The target here is a ComK family protein from an Acholeplasmataceae bacterium, a relative of the regulator best known for switching on DNA uptake in Bacillus. The binder is a 70-residue minibinder, and its contacts come from two helices.

Target sequence: MIKYIINTPYGSKIIKQGEIVESKLNNLSIIKRLCLQNLFTYEGYLKAVTKIFNVKHNIPVYINKDNLFIPIKRVREYDNIWINYQTVLTFYETNSKTTIVFNDYEKIIINLKYNLFNRRVELLNRIVKYQKTSKNTPFLNLKP
Starting binder sequence: QEVYSLSELEEIVKILQEILKKLHEVLEEIKESENPDEEKIRFIEEQIKQVEKEIIKYARQVKERRLEEQ

In the modelled complex, the binder lay across strands of the target, centred on the stretch from Leu89 to Thr94. On helix 1, the binder's Gln17 hydrogen-bonded to the backbone of the target's Phe91, Leu20 rested on Tyr92, and Lys21 lay along Glu93. His24 bonded to the backbones of Glu93 and Asn95. On helix 2, Glu52 and Ile55 flanked Tyr92, Ile56 and Arg60 sat against Tyr105, Ala59 covered Leu89 and Thr90, and Lys63 hydrogen-bonded to Asn103. Everything below, structures and binding changes alike, was computed, and no experiment has checked it.

The first variant, Q17K + K21A + E25D + E28L, was a better predicted binder than the starting design and became the parent sequence. All four positions are on helix 1. Lys17 kept the bond to the target's Phe91 backbone and added one to Thr90, while Ala21 only grazed Glu93, where Lys21 had lain against it. Asp25 and Leu28, like the residues they replaced, had no lasting contact. The added bond may have helped, but the four mutations came together and cannot be ranked.

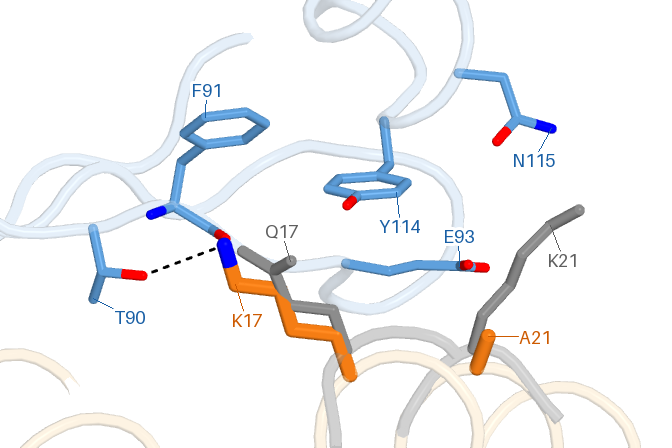
Q17K and K21A beside the target's Thr90, Phe91 and Glu93, with old side chains in gray, new ones in orange and the target in blue. Throughout, dashed lines are the polar contacts of just the one model drawn; some don't hold up in repeat predictions, and the text doesn't count them.

I48A, on helix 2, was predicted to stabilize the complex and joined the parent sequence. Neither isoleucine nor alanine touched the target here. Elsewhere, the binder's Ala21 settled against Glu93 and His24 against Tyr92, while Ile55 lost Tyr92 and Lys63 lost its packing on Leu89 and Asn103. The smaller side chain may have let the helices shift slightly, but the contacts don't settle it.

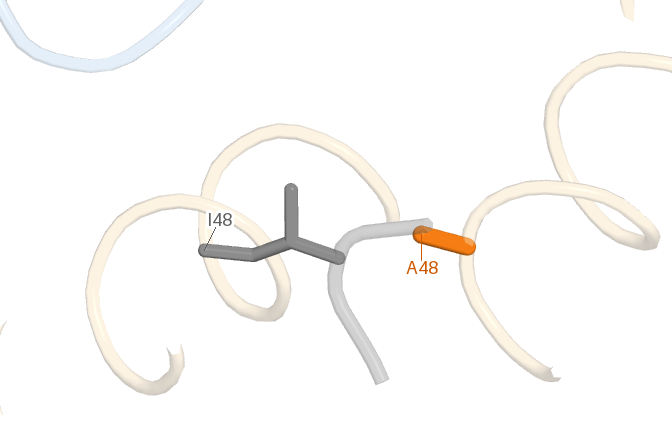
I48A, with no target residue close enough to be drawn.

D25E, on helix 1, was a poorer predicted binder, so Asp25 stayed. Asp25 sat near the target's Glu93, a pairing of like charges that looks unfavorable. Glutamate moved out of contact, yet His24 lost its backbone bond to Asn95 and Leu28 its packing there. Both residues are acidic, so the longer side chain is the likelier cause.

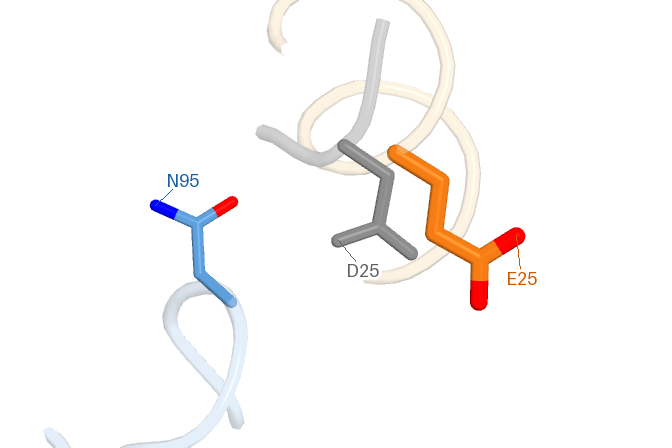
D25E beside the target's Asn95.

R66A, near the end of helix 2, brought a large predicted loss, and the parent sequence was kept. Neither arginine nor alanine held a lasting contact with the target, so the listed contacts cannot explain the drop.

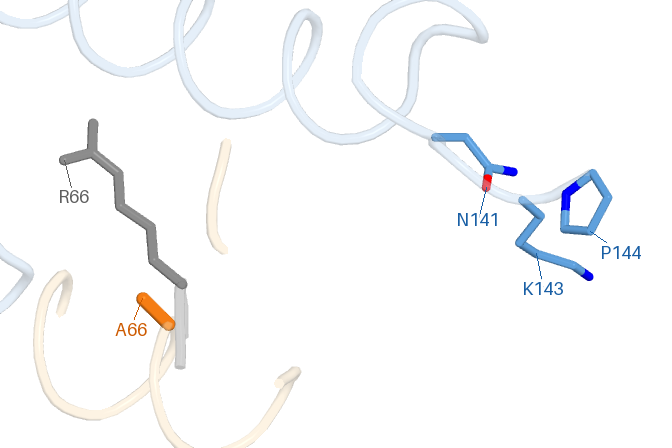
R66A, with the target's Asn141, Lys143 and Pro144 nearby.

K17Q + H24F + L28K + I55V was disfavored by the calculation, and none of it was carried forward. Gln17 kept both of Lys17's hydrogen bonds and also touched Tyr92. Lys28 still lay against Asn95, and Val55 grazed Thr90 just as isoleucine had. The visible damage was at position 24, where phenylalanine stayed against Tyr92 and Thr94 but lost the bonds to Glu93 and Asn95. Its side chain has no hydrogen-bonding group, a plausible factor in a variant with four changes.

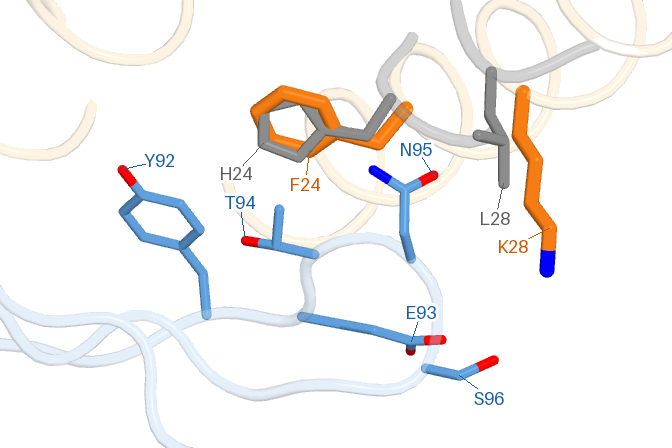
H24F and L28K beside the target's Tyr92, Glu93, Thr94 and Asn95.

L20F + I56Q + K63R + R66L was predicted to destabilize the complex badly, leaving the parent sequence in place. In the parent, Leu20 covered Tyr92, Ile56 sat against Val101 and Tyr105, Lys63 bonded to Asn103, and Arg66 touched nothing steadily. The model could not place this variant reliably, so its new contacts are unknown. Putting polar glutamine where isoleucine met Val101 may have hurt, but any of the four could be responsible.

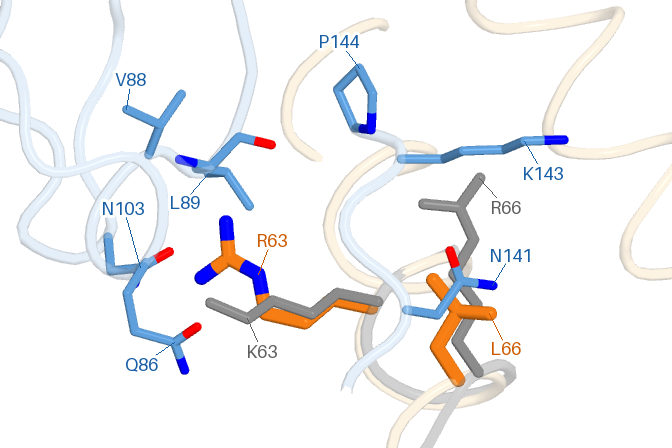
K63R and R66L laid onto the parent's pose, near the target's Val88, Leu89, Asn103 and Asn141.

R66D was far worse in the prediction, and arginine remained in the parent sequence. Aspartate, like arginine, made no lasting contact. Around it, Ile55 gained Tyr92, but His24 lost Tyr92 and its backbone bond to Asn95, and Leu28 lost Asn95. The reversed charge may matter, though uncharged alanine also brought a large loss.

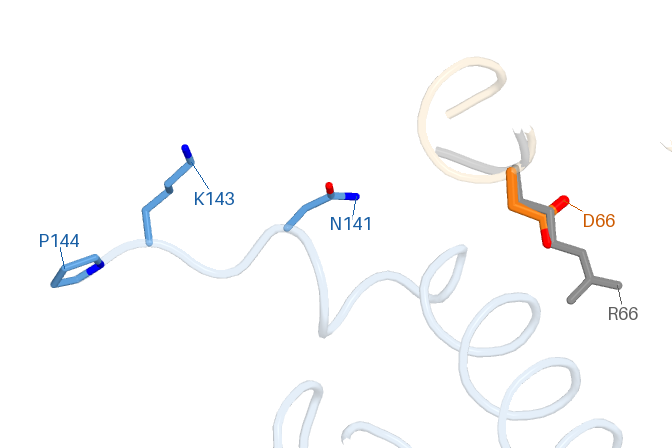
R66D, with the target's Asn141, Lys143 and Pro144 nearby.

R66F was predicted to leave binding about unchanged, and the parent sequence stayed as it was. Phenylalanine also made no lasting contact with the target. Since it has no charge, a positive charge does not look essential here. Bulk may count for more, as both much smaller replacements, alanine and aspartate, did badly.

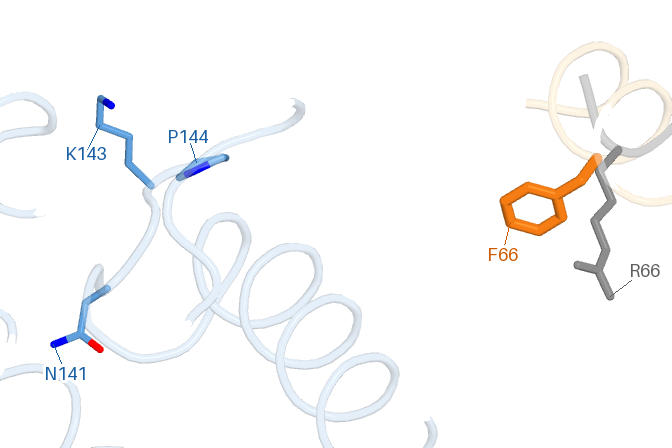
R66F, with the target's Asn141, Lys143 and Pro144 nearby.

K17Q + L20F + H24N + R66S gave a large predicted loss and was set aside. The parent's Lys17 bonded to Thr90 and the Phe91 backbone, Leu20 covered Tyr92, and His24 joined Tyr92, Thr94, Glu93 and Asn95. No trustworthy placement emerged for the variant, so the fate of these contacts is unknown. Phenylalanine is bulkier than leucine and may crowd position 20, but this variant cannot isolate that effect.

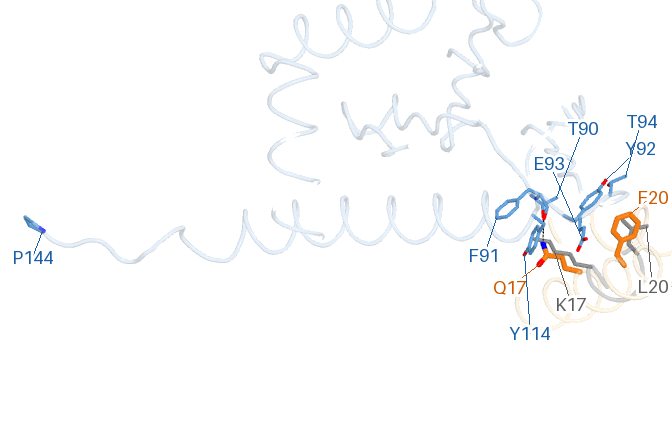
K17Q and L20F beside the target's Thr90, Phe91 and Tyr92.

E52P, on helix 2, was predicted to destabilize the complex strongly, so Glu52 was retained. In the parent, Glu52 hydrogen-bonded to Tyr92, lay against its ring, and formed a salt bridge with the target's Lys107. Proline kept only the packing. Ile55 picked up Thr90 and Tyr92, but that did not make up the difference. Losing the negative charge opposite Lys107 is a likely part of the cost.

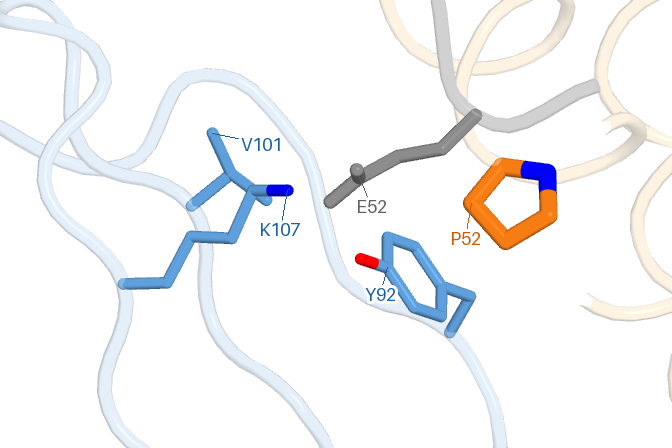
E52P beside the target's Tyr92, Val101 and Lys107.

H24F, now tested alone, was a far poorer predicted binder, and His24 stayed. Phenylalanine rested on Thr94 and Asn95 but lost Tyr92, the side-chain bond to the Glu93 backbone, and its own backbone bond to Asn95. Ala21 and Leu28 also lost their packing. An aromatic ring alone seems not to replace histidine, probably because phenylalanine's side chain cannot hydrogen-bond.

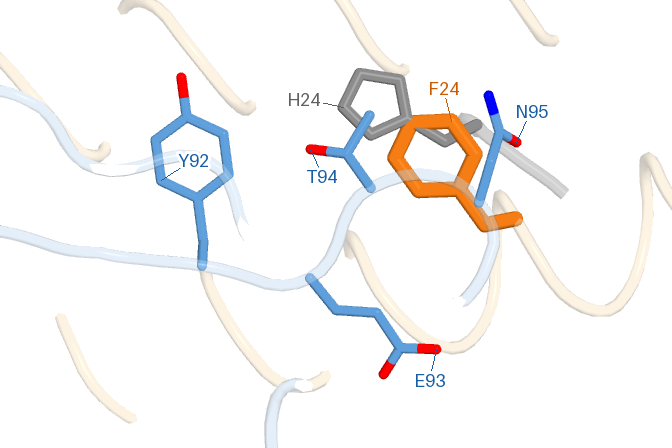
H24F beside the target's Tyr92, Glu93, Thr94 and Asn95.

K17M + H24T + E52I + R66H was strongly disfavored by the calculation, and the parent sequence did not change. Three of these positions made hydrogen bonds in the parent: Lys17 to Thr90 and Phe91, His24 to Glu93 and Asn95, and Glu52 to Tyr92. The variant's pose was too uncertain to show what replaced them. Methionine and isoleucine have no polar group with which to restore such side-chain bonds, which may have contributed.

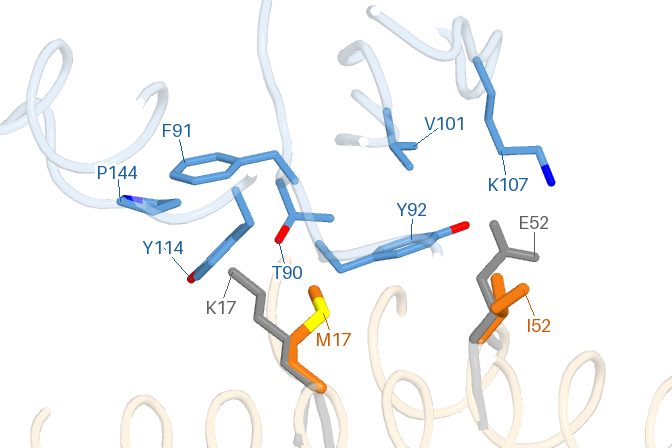
K17M and E52I laid onto the parent's pose, near the target's Thr90, Phe91, Tyr92 and Lys107.

D25N + E52Q + I56W + K63Q was also predicted to bind much more weakly, and nothing from it was kept. The parent's Glu52 paired with Lys107, Ile56 filled the space by Val101 and Tyr105, and Lys63 bonded to Asn103. Again, the new contacts could not be read with confidence. Glutamine is uncharged and cannot keep the salt bridge to Lys107, but the blame cannot be divided among four mutations.

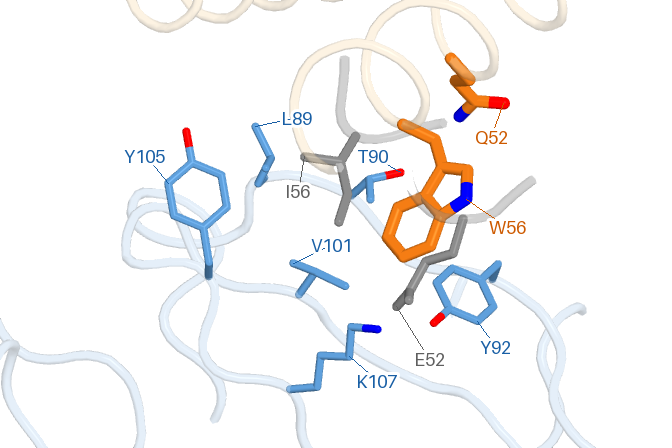
I56W and E52Q beside the target's Tyr92, Val101, Tyr105 and Lys107.

K17Q + H24L + I56L + R66K was a poorer predicted binder, and the parent sequence held. Gln17 kept its bonds and added Tyr92, Leu56 kept Val101 and Tyr105, and Lys66 touched nothing steadily. Lys63 even gained bonds to the backbones of Gln86 and Val88, and Arg60 one to that of Asn103. Leu24, however, lost Tyr92 and the bond to the Glu93 backbone. Leucine's nonpolar side chain cannot make that bond, which may account for part of the loss.

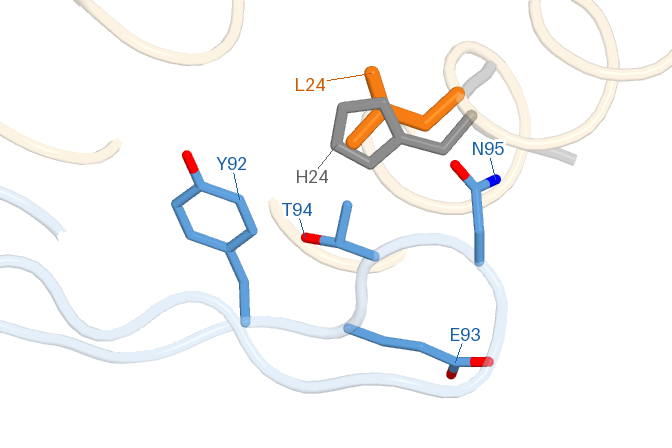
H24L beside the target's Tyr92, Glu93, Thr94 and Asn95.

K63M, on helix 2, brought a large predicted loss, so Lys63 was kept. The lysine had hydrogen-bonded to the target's Asn103, whereas methionine turned to greasy packing on Leu89. His24 gained a side-chain bond to Asn95 but lost Tyr92 and its backbone bond to Asn95. Methionine's inability to replace the Asn103 bond is a reasonable explanation.

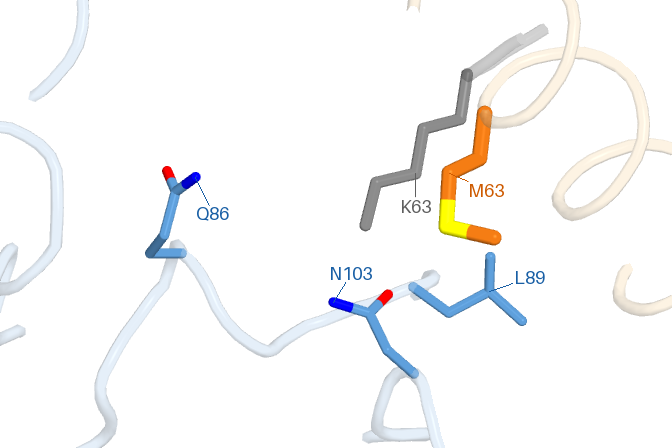
K63M beside the target's Gln86, Leu89 and Asn103.

I55V, on helix 2, was a better predicted binder and entered the parent sequence. Valine is slightly smaller than isoleucine, but both only skimmed the target's Thr90 and no other contact changed. The contacts therefore give no reason for the gain.

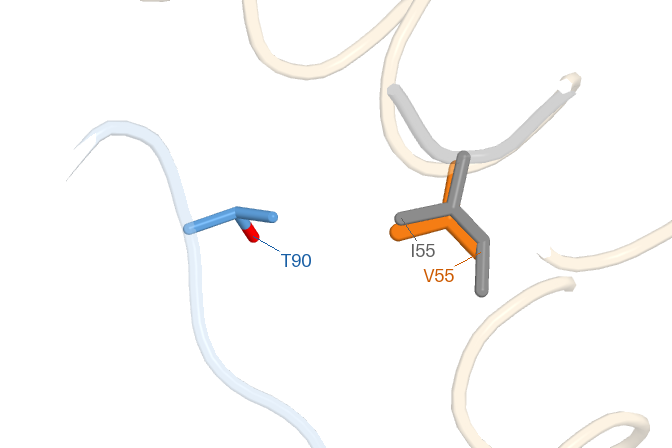
I55V beside the target's Thr90.

A21I, on helix 1, was predicted to destabilize the complex, so Ala21 stayed. Isoleucine kept Glu93 and added Tyr114, but His24 lost Tyr92 and its backbone bond to Asn95, and Asp25 lost its bond to Asn95. The larger side chain probably disturbed its neighbors more than its new contact repaid.

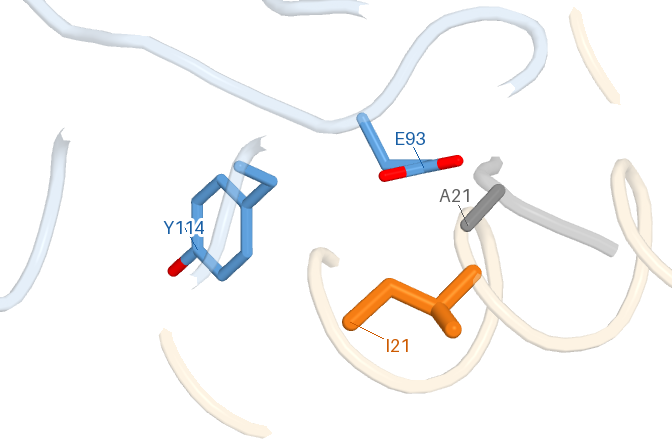
A21I beside the target's Glu93 and Tyr114.

The best design was therefore the parent sequence with I55V. It carries Q17K, K21A, E25D, E28L, I48A and I55V, and its predicted binding is far better than the starting design's.

Final binder sequence: QEVYSLSELEEIVKILKEILAKLHDVLLEIKESENPDEEKIRFIEEQAKQVEKEVIKYARQVKERRLEEQ

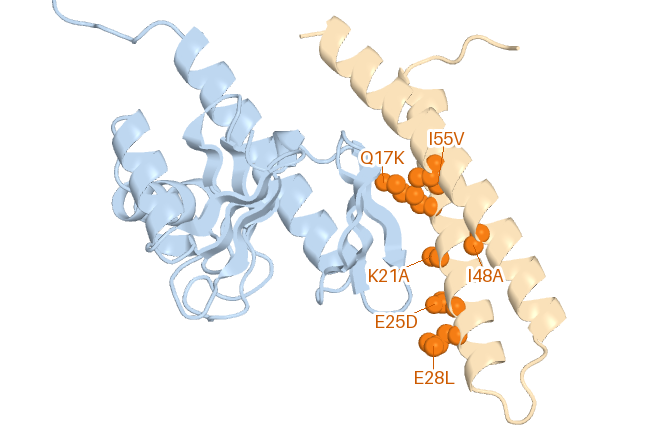
The whole final complex, with the target in pale blue, the binder in pale orange and the side chains that differ from the start as orange spheres.

The predictions favor a binder that works along the target's Leu89–Asn95 stretch and reaches across to Val101, Asn103, Tyr105 and Lys107. Position 24 wants histidine, which touches Tyr92 and Thr94 while bonding to the Glu93 backbone. Phenylalanine failed there alone, and leucine, asparagine and threonine appeared only in losing combinations. Position 52 wants an acidic side chain for Tyr92 and Lys107, and proline should be avoided. Position 63 wants lysine to bond with Asn103, not a greasy methionine.

Position 21 favors small alanine over isoleucine, and position 25 favors aspartate over the longer glutamate. Leucine at 20 and isoleucine at 56 suit the greasy and aromatic surfaces of Tyr92, Val101 and Tyr105, but their replacements were tested only in groups, so that advice is softer. So is the case for lysine at 17, since glutamine made the same hydrogen bonds.

Positions away from the contacts matter too. Alanine at 48 and valine at 55 were favored without a clear contact-based reason. At 66, arginine or phenylalanine was acceptable, while alanine and aspartate were costly. A residue that seems to touch nothing is not necessarily free to change.